Side-chain replacements in a nanobody against a clostridial Se/S carrier-like domain

The nanobody covers a largely helical surface of the target, a putative Se/S carrier protein-like domain-containing protein from Clostridia. Two helices and their adjoining loops present a mixture of basic and hydrophobic side chains. All structures and binding effects described here are inferred by computation, not observed in experiments.

Target sequence: MTILAVFRSRAQCMDYAGRLYKYGVAAQTVSAPKEAHIGCGLCVRFDSAAFVRAQAVLRLGRYSAFKGFYKMEYRNGRPVVAPYSAVYGG

Starting nanobody: QVQLVESGGGLVQAGGSLRLSCAASGNISGIKVMGWYRQTPGSQRELVATILGLKGSYAGNTNYVDSVKGRFTISGDNAKNTVYLQMSSLKPEDTAVYYCNLLVSGKRPNEAYNYWGQGTQVTVSS

Numbering is sequential along each chain rather than by an antibody scheme. Initially, the nanobody's CDR3 loop lies against target Arg19, Tyr23, Arg53 and Leu60, while its framework meets Gly24, Arg53 and the stretch from Ala49 to Val52. Every replacement is in the nanobody. Each variant is built from and compared with the reference, the best design up to that point.

The first variant has arginine in place of Lys55 in CDR2 and glutamine in place of Asn114 in CDR3. Our model suggests that the pair enhances recognition of the target. Neither residue at position 55 makes a stable contact. Gln114, one methylene longer than asparagine, still rests on target Tyr23 and adds hydrogen bonds to Arg53 and the Lys22 backbone. This reach may explain the gain, although the replacements are not tested separately. Both enter the reference.

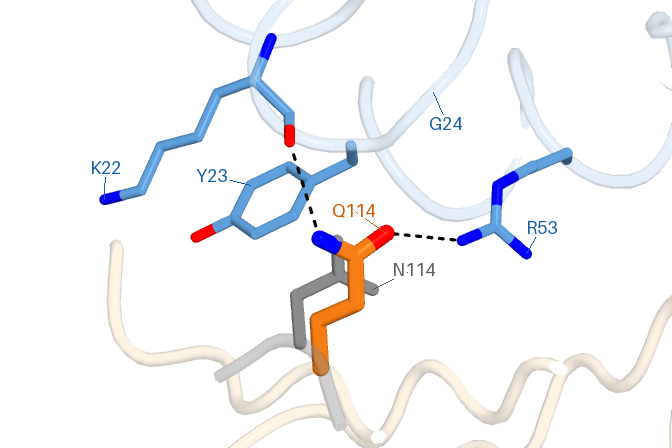
Glutamine in place of Asn114 beside target Lys22, Tyr23, Gly24 and Arg53, with the old side chain gray, the new one orange and target residues blue. Each close-up shows one of several predicted models, with close polar atoms joined by dashes; the text counts only contacts that most of the models share.

With threonine in place of Val33 in CDR1, predicted affinity is much lower than that of the reference. Val33 packs against target Arg53, whereas the variant cannot be placed reliably on the target. Threonine has nearly the same shape but exchanges a methyl for a hydroxyl, suggesting that this contact favors a nonpolar surface.

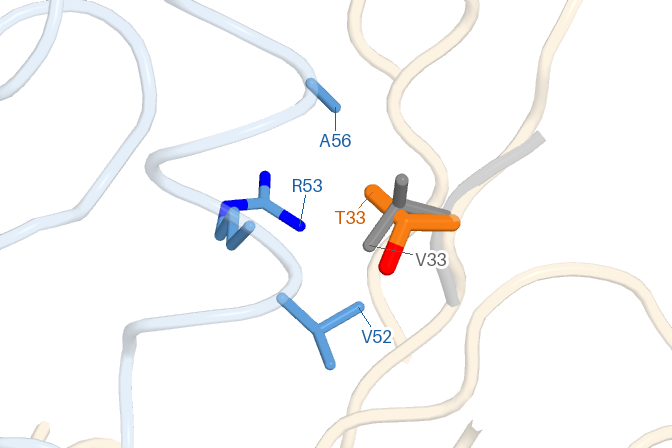
Threonine in place of Val33, drawn on the reference pose with target Val52, Arg53 and Ala56.

The next variant combines proline in place of Asn110 with aspartate in place of Ala112, both in CDR3. On this prediction, binding would be far weaker. Asn110 hydrogen-bonds to target Arg19 and pairs backbone to backbone with Leu60, while Ala112 sits against Tyr23. No dependable pose remains. Proline lacks both the side-chain amide and a backbone NH, and aspartate brings charge to an aromatic contact, so either could be responsible.

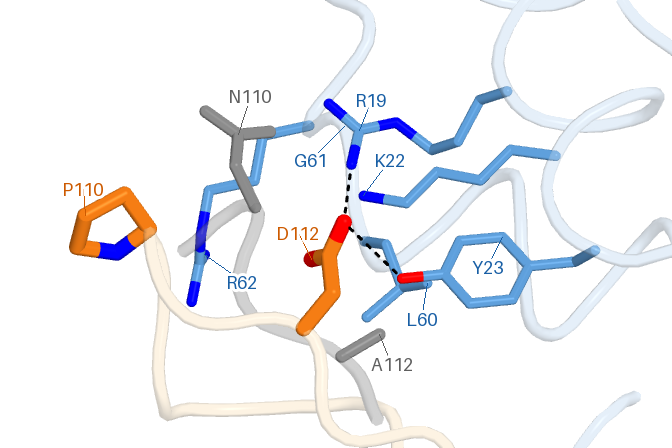
Proline in place of Asn110 and aspartate in place of Ala112, near target Arg19, Tyr23 and Leu60.

For aspartate in place of Gln114, our model suggests severely hindered recognition. Glutamine links target Lys22, Tyr23 and Arg53, but the aspartate variant has no well-defined binding mode. Although an acid might seem to suit Arg53, this one is short and cannot donate a hydrogen bond to a backbone carbonyl. Its charge may also sit poorly against Tyr23.

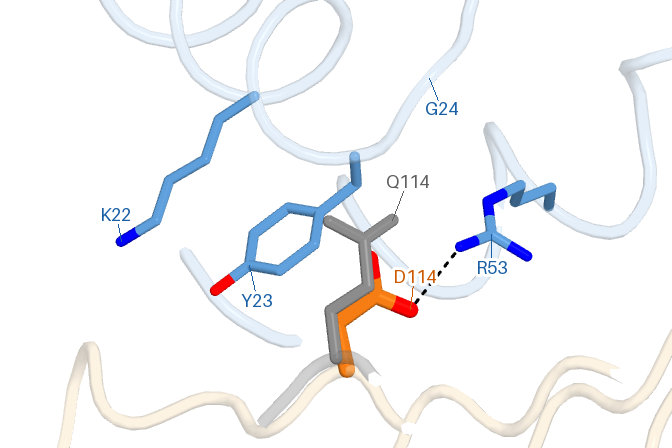
Aspartate in place of Gln114, with target Lys22, Tyr23, Gly24 and Arg53.

A CDR3 variant with valine in place of Leu103 and glutamate in place of Asn110 has much lower predicted affinity. In the reference, Leu103 packs against target Tyr23 and Arg53, and Asn110 engages Arg19 and Leu60. The variant's position is uncertain. Valine may be too short to span the two side chains, or glutamate may disturb the loop, and any attraction to Arg19 appears insufficient to compensate.

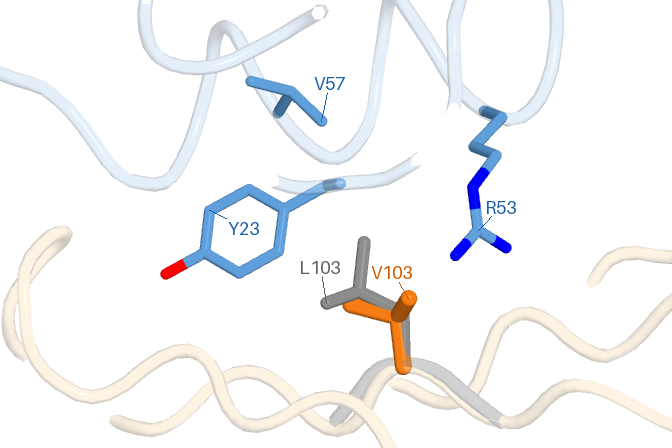
Valine in place of Leu103, drawn on the reference pose with target Tyr23, Arg53 and Val57.

Isoleucine in place of Leu103, together with glycine in place of Ala112, would make binding far weaker on this prediction. Both original residues touch target Tyr23, and the model finds no convincing complex without them. Isoleucine moves a branch closer to the backbone, while glycine removes a methyl contact and may loosen the loop.

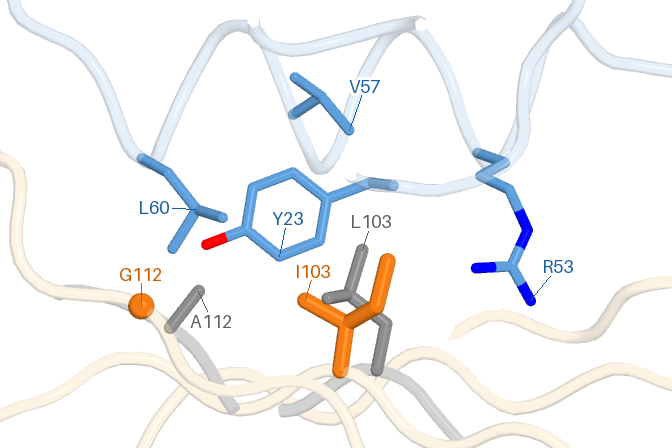
Isoleucine in place of Leu103 and glycine in place of Ala112, near target Tyr23, Arg53, Val57 and Leu60.

For isoleucine in place of Leu103 alone, our model suggests that recognition is hindered. Ile103 still meets target Tyr23 and Arg53, but the surroundings adjust: nanobody Tyr37 gains packing against Arg53, and Gln114 loses its hydrogen bond to it. Side-chain shape therefore seems to matter even at equal size. The loss is smaller than in the preceding variant, implying that Gly112 adds to the damage there.

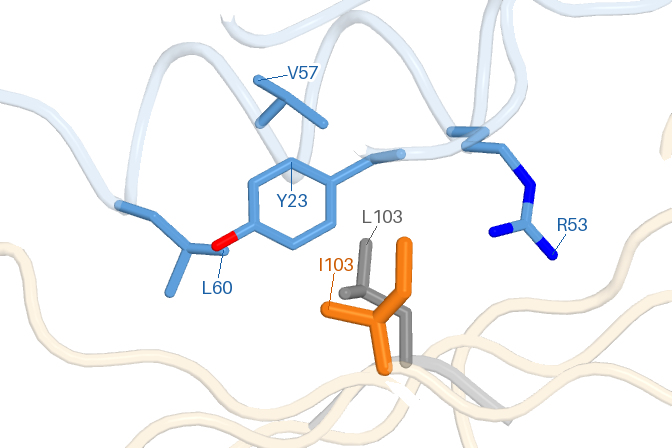
Isoleucine in place of Leu103, with target Tyr23, Arg53, Val57 and Leu60.

With glutamate in place of Val33, predicted affinity falls far below that of the reference. Valine's packing against target Arg53 gives way to an unresolved pose. A salt bridge is conceivable, but the result suggests that a compact hydrocarbon contact suits this position better than an opposite charge.

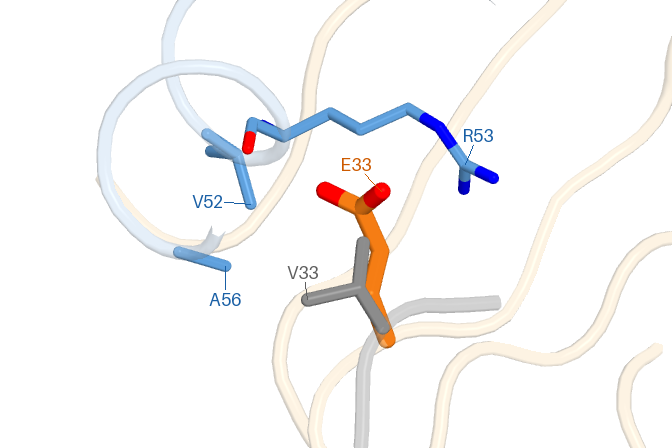
Glutamate in place of Val33, drawn on the reference pose with target Val52, Arg53 and Ala56.

Valine in place of Ser105 in CDR3 would, on this prediction, make binding stronger. Serine only grazes target Leu60, whereas valine packs against both Leu60 and Ala56, and framework Leu47 gains a contact with target Ala49. The two methyl groups probably cover a hydrophobic patch of the helix that serine leaves largely unused. Val105 joins the reference.

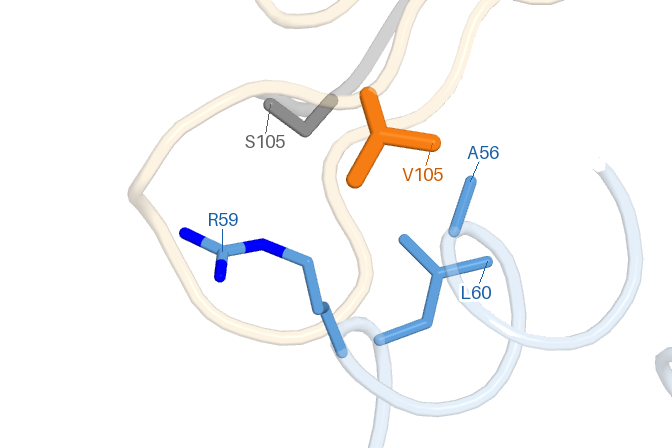
Valine in place of Ser105, with target Ala56, Arg59 and Leu60.

The following variant has phenylalanine in place of Thr50 in CDR2. Our model suggests that this greatly hinders recognition. Thr50 hydrogen-bonds to the backbone of target Ala49, and the variant yields no reliable pose. Phenylalanine has no hydroxyl to offer, and its ring may be too bulky so near the target's main chain.

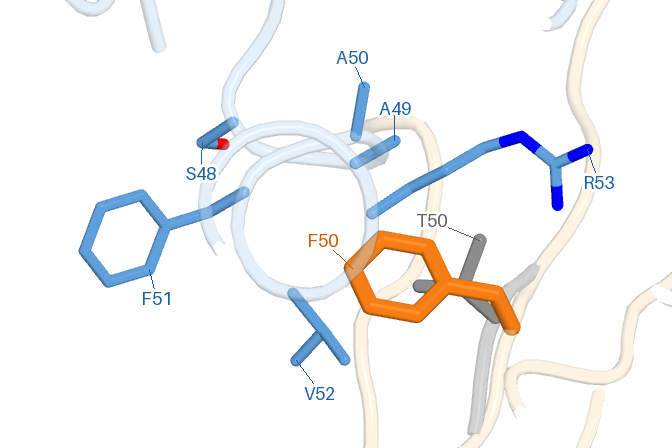
Phenylalanine in place of Thr50, drawn on the reference pose with target Ser48 through Arg53.

With tyrosine in place of Gln114, predicted affinity is higher than that of the reference. Tyrosine gives up the hydrogen bonds to target Lys22 and Arg53, keeps the contact with Tyr23 and forms a hydrogen bond to the Gly24 backbone. A broad aromatic surface against Tyr23, with a polar group still reaching the main chain, plausibly outweighs the lost bonds. Tyr114 is carried forward.

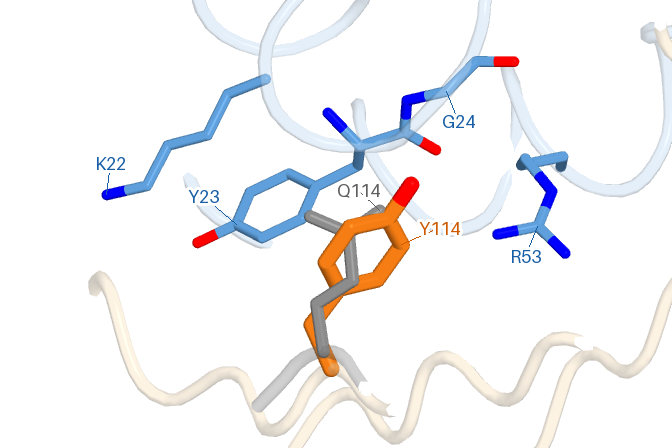
Tyrosine in place of Gln114, with target Lys22, Tyr23, Gly24 and Arg53.

Another CDR3 variant pairs tryptophan in place of Leu103 with alanine in place of Pro109. On this prediction, binding would be much weaker. Trp103 adds target Val25 to leucine's partners, Tyr23 and Arg53. Ala109 meets Lys22, whereas proline only brushes Leu60 and Arg62. The nanobody shifts, so that its Ile31 gains contacts with target Ala56 and Leu60, and its Val33 with Val52. However, framework Tyr37 loses its hydrogen bond and packing at target Gly24, and Leu47 leaves Ala50.

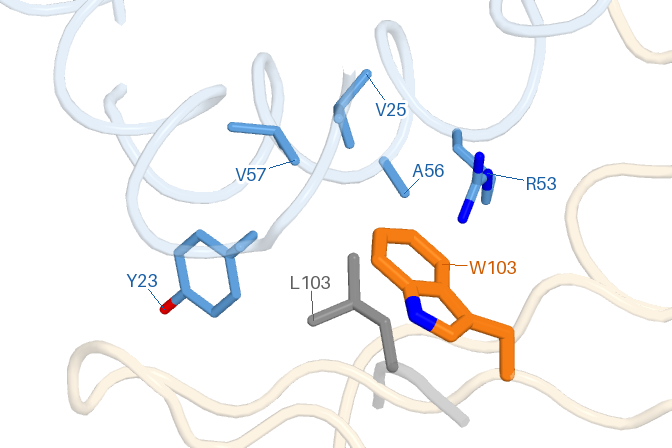
Tryptophan in place of Leu103, with target Tyr23, Val25, Arg53, Ala56 and Val57.

Our model suggests that tryptophan in place of Leu103, on its own, strongly hinders recognition. The ring again reaches target Val25, and the same shift, CDR1 gains and framework losses follow. Tryptophan is thus sufficient to produce the effect. Its bulk appears to lever the framework away from contacts that the new ones cannot replace.

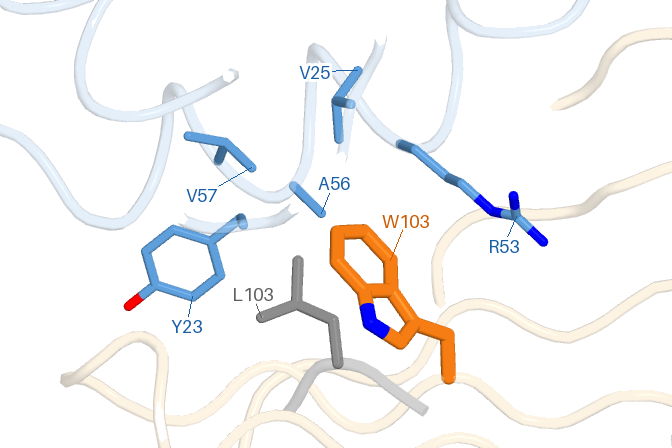
Tryptophan in place of Leu103 as a single replacement, with target Tyr23, Val25, Arg53, Ala56 and Val57.

With only alanine in place of Pro109, predicted affinity is similar to that of the reference. Both residues make marginal contact with target Leu60 and Arg62, so the proline ring seems to contribute little. The Lys22 contact in the paired variant probably reflects the shifted pose. The reference keeps Pro109.

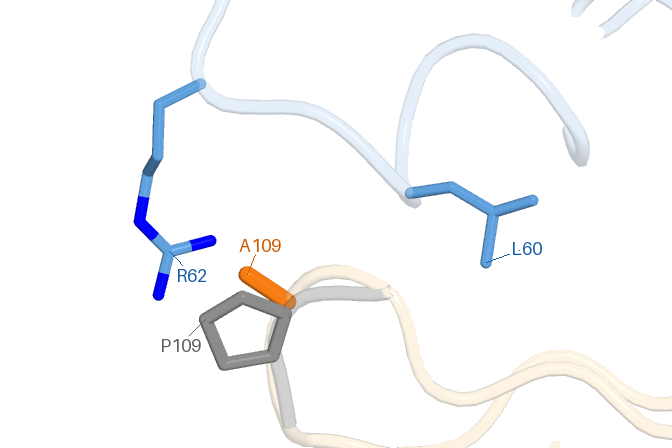
Alanine in place of Pro109, with target Leu60 and Arg62.

Glutamine in place of Val33 would make binding far weaker on this prediction. Where valine rests against target Arg53, glutamine leaves the complex without a settled arrangement. Since threonine, glutamate and glutamine differ in size and charge yet fare alike, added polarity is the likeliest shared cause.

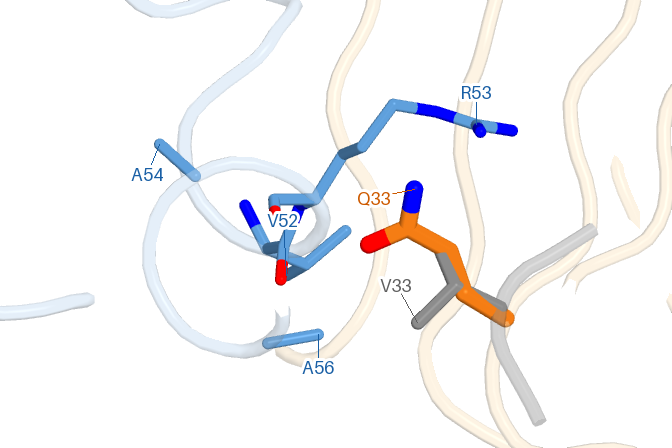
Glutamine in place of Val33, drawn on the reference pose with target Val52, Arg53, Ala54 and Ala56.

For phenylalanine in place of Leu54 in CDR2, combined with tryptophan in place of Leu103, our model suggests greatly hindered recognition. Position 54 has no persistent target contact before or after. Trp103 touches target Tyr23, Val25, Arg53 and Val57, and the pose shifts with the same CDR1 gains as before. Framework Tyr37 loses its hold on Gly24 and its hydrogen bond to Arg53. Phe54 evidently does not offset the tryptophan.

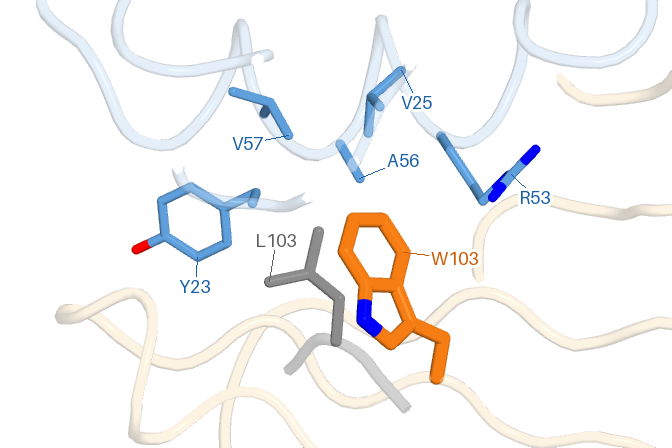
Tryptophan in place of Leu103 in the Phe54 variant, with target Tyr23, Val25, Arg53, Ala56 and Val57.

The best design overall carries Arg55, Val105 and Tyr114. Its interface is modelled with confidence, and it is predicted to bind far better than the starting nanobody.

Final nanobody: QVQLVESGGGLVQAGGSLRLSCAASGNISGIKVMGWYRQTPGSQRELVATILGLRGSYAGNTNYVDSVKGRFTISGDNAKNTVYLQMSSLKPEDTAVYYCNLLVVGKRPNEAYYYWGQGTQVTVSS

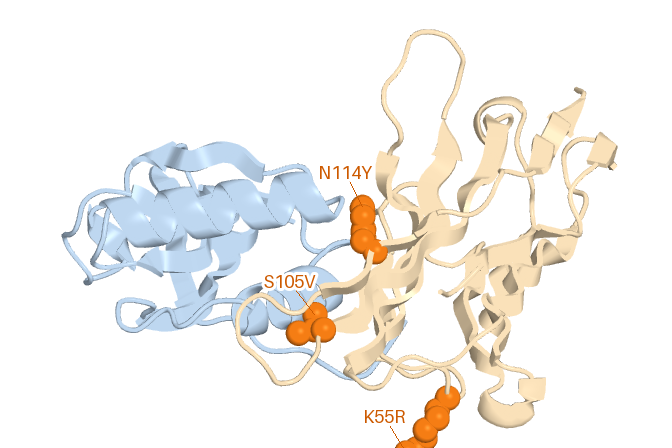
The final complex, with the target pale blue, the nanobody pale orange and side chains that differ from the start shown as orange spheres.

The predictions favor a binder fitted closely around target Tyr23 and Arg53. On the nanobody, this means leucine at 103 against both, a small nonpolar valine at 33 against Arg53, and an aromatic tyrosine at 114 against Tyr23, with Ala112 alongside. A compact hydrophobic residue at 105 suits target Ala56 and Leu60. The favored pose also retains hydrogen bonds from nanobody Tyr37 to target Gly24 and Arg53, Asn101 to Arg53, Thr50 to Ala49, Asn63 to Phe51 and Val52, and Asn110 to Arg19 and Leu60, although not all are probed individually. Position 109 tolerates alanine.

The predictions disfavor polar residues at 33, tryptophan or branching near the backbone at 103, and a bulky ring at 50. Despite the target's arginines, none of the variants that add an acidic residue is favored. Additional contacts appear useful when they leave the framework seated against target Gly24 and Ala50.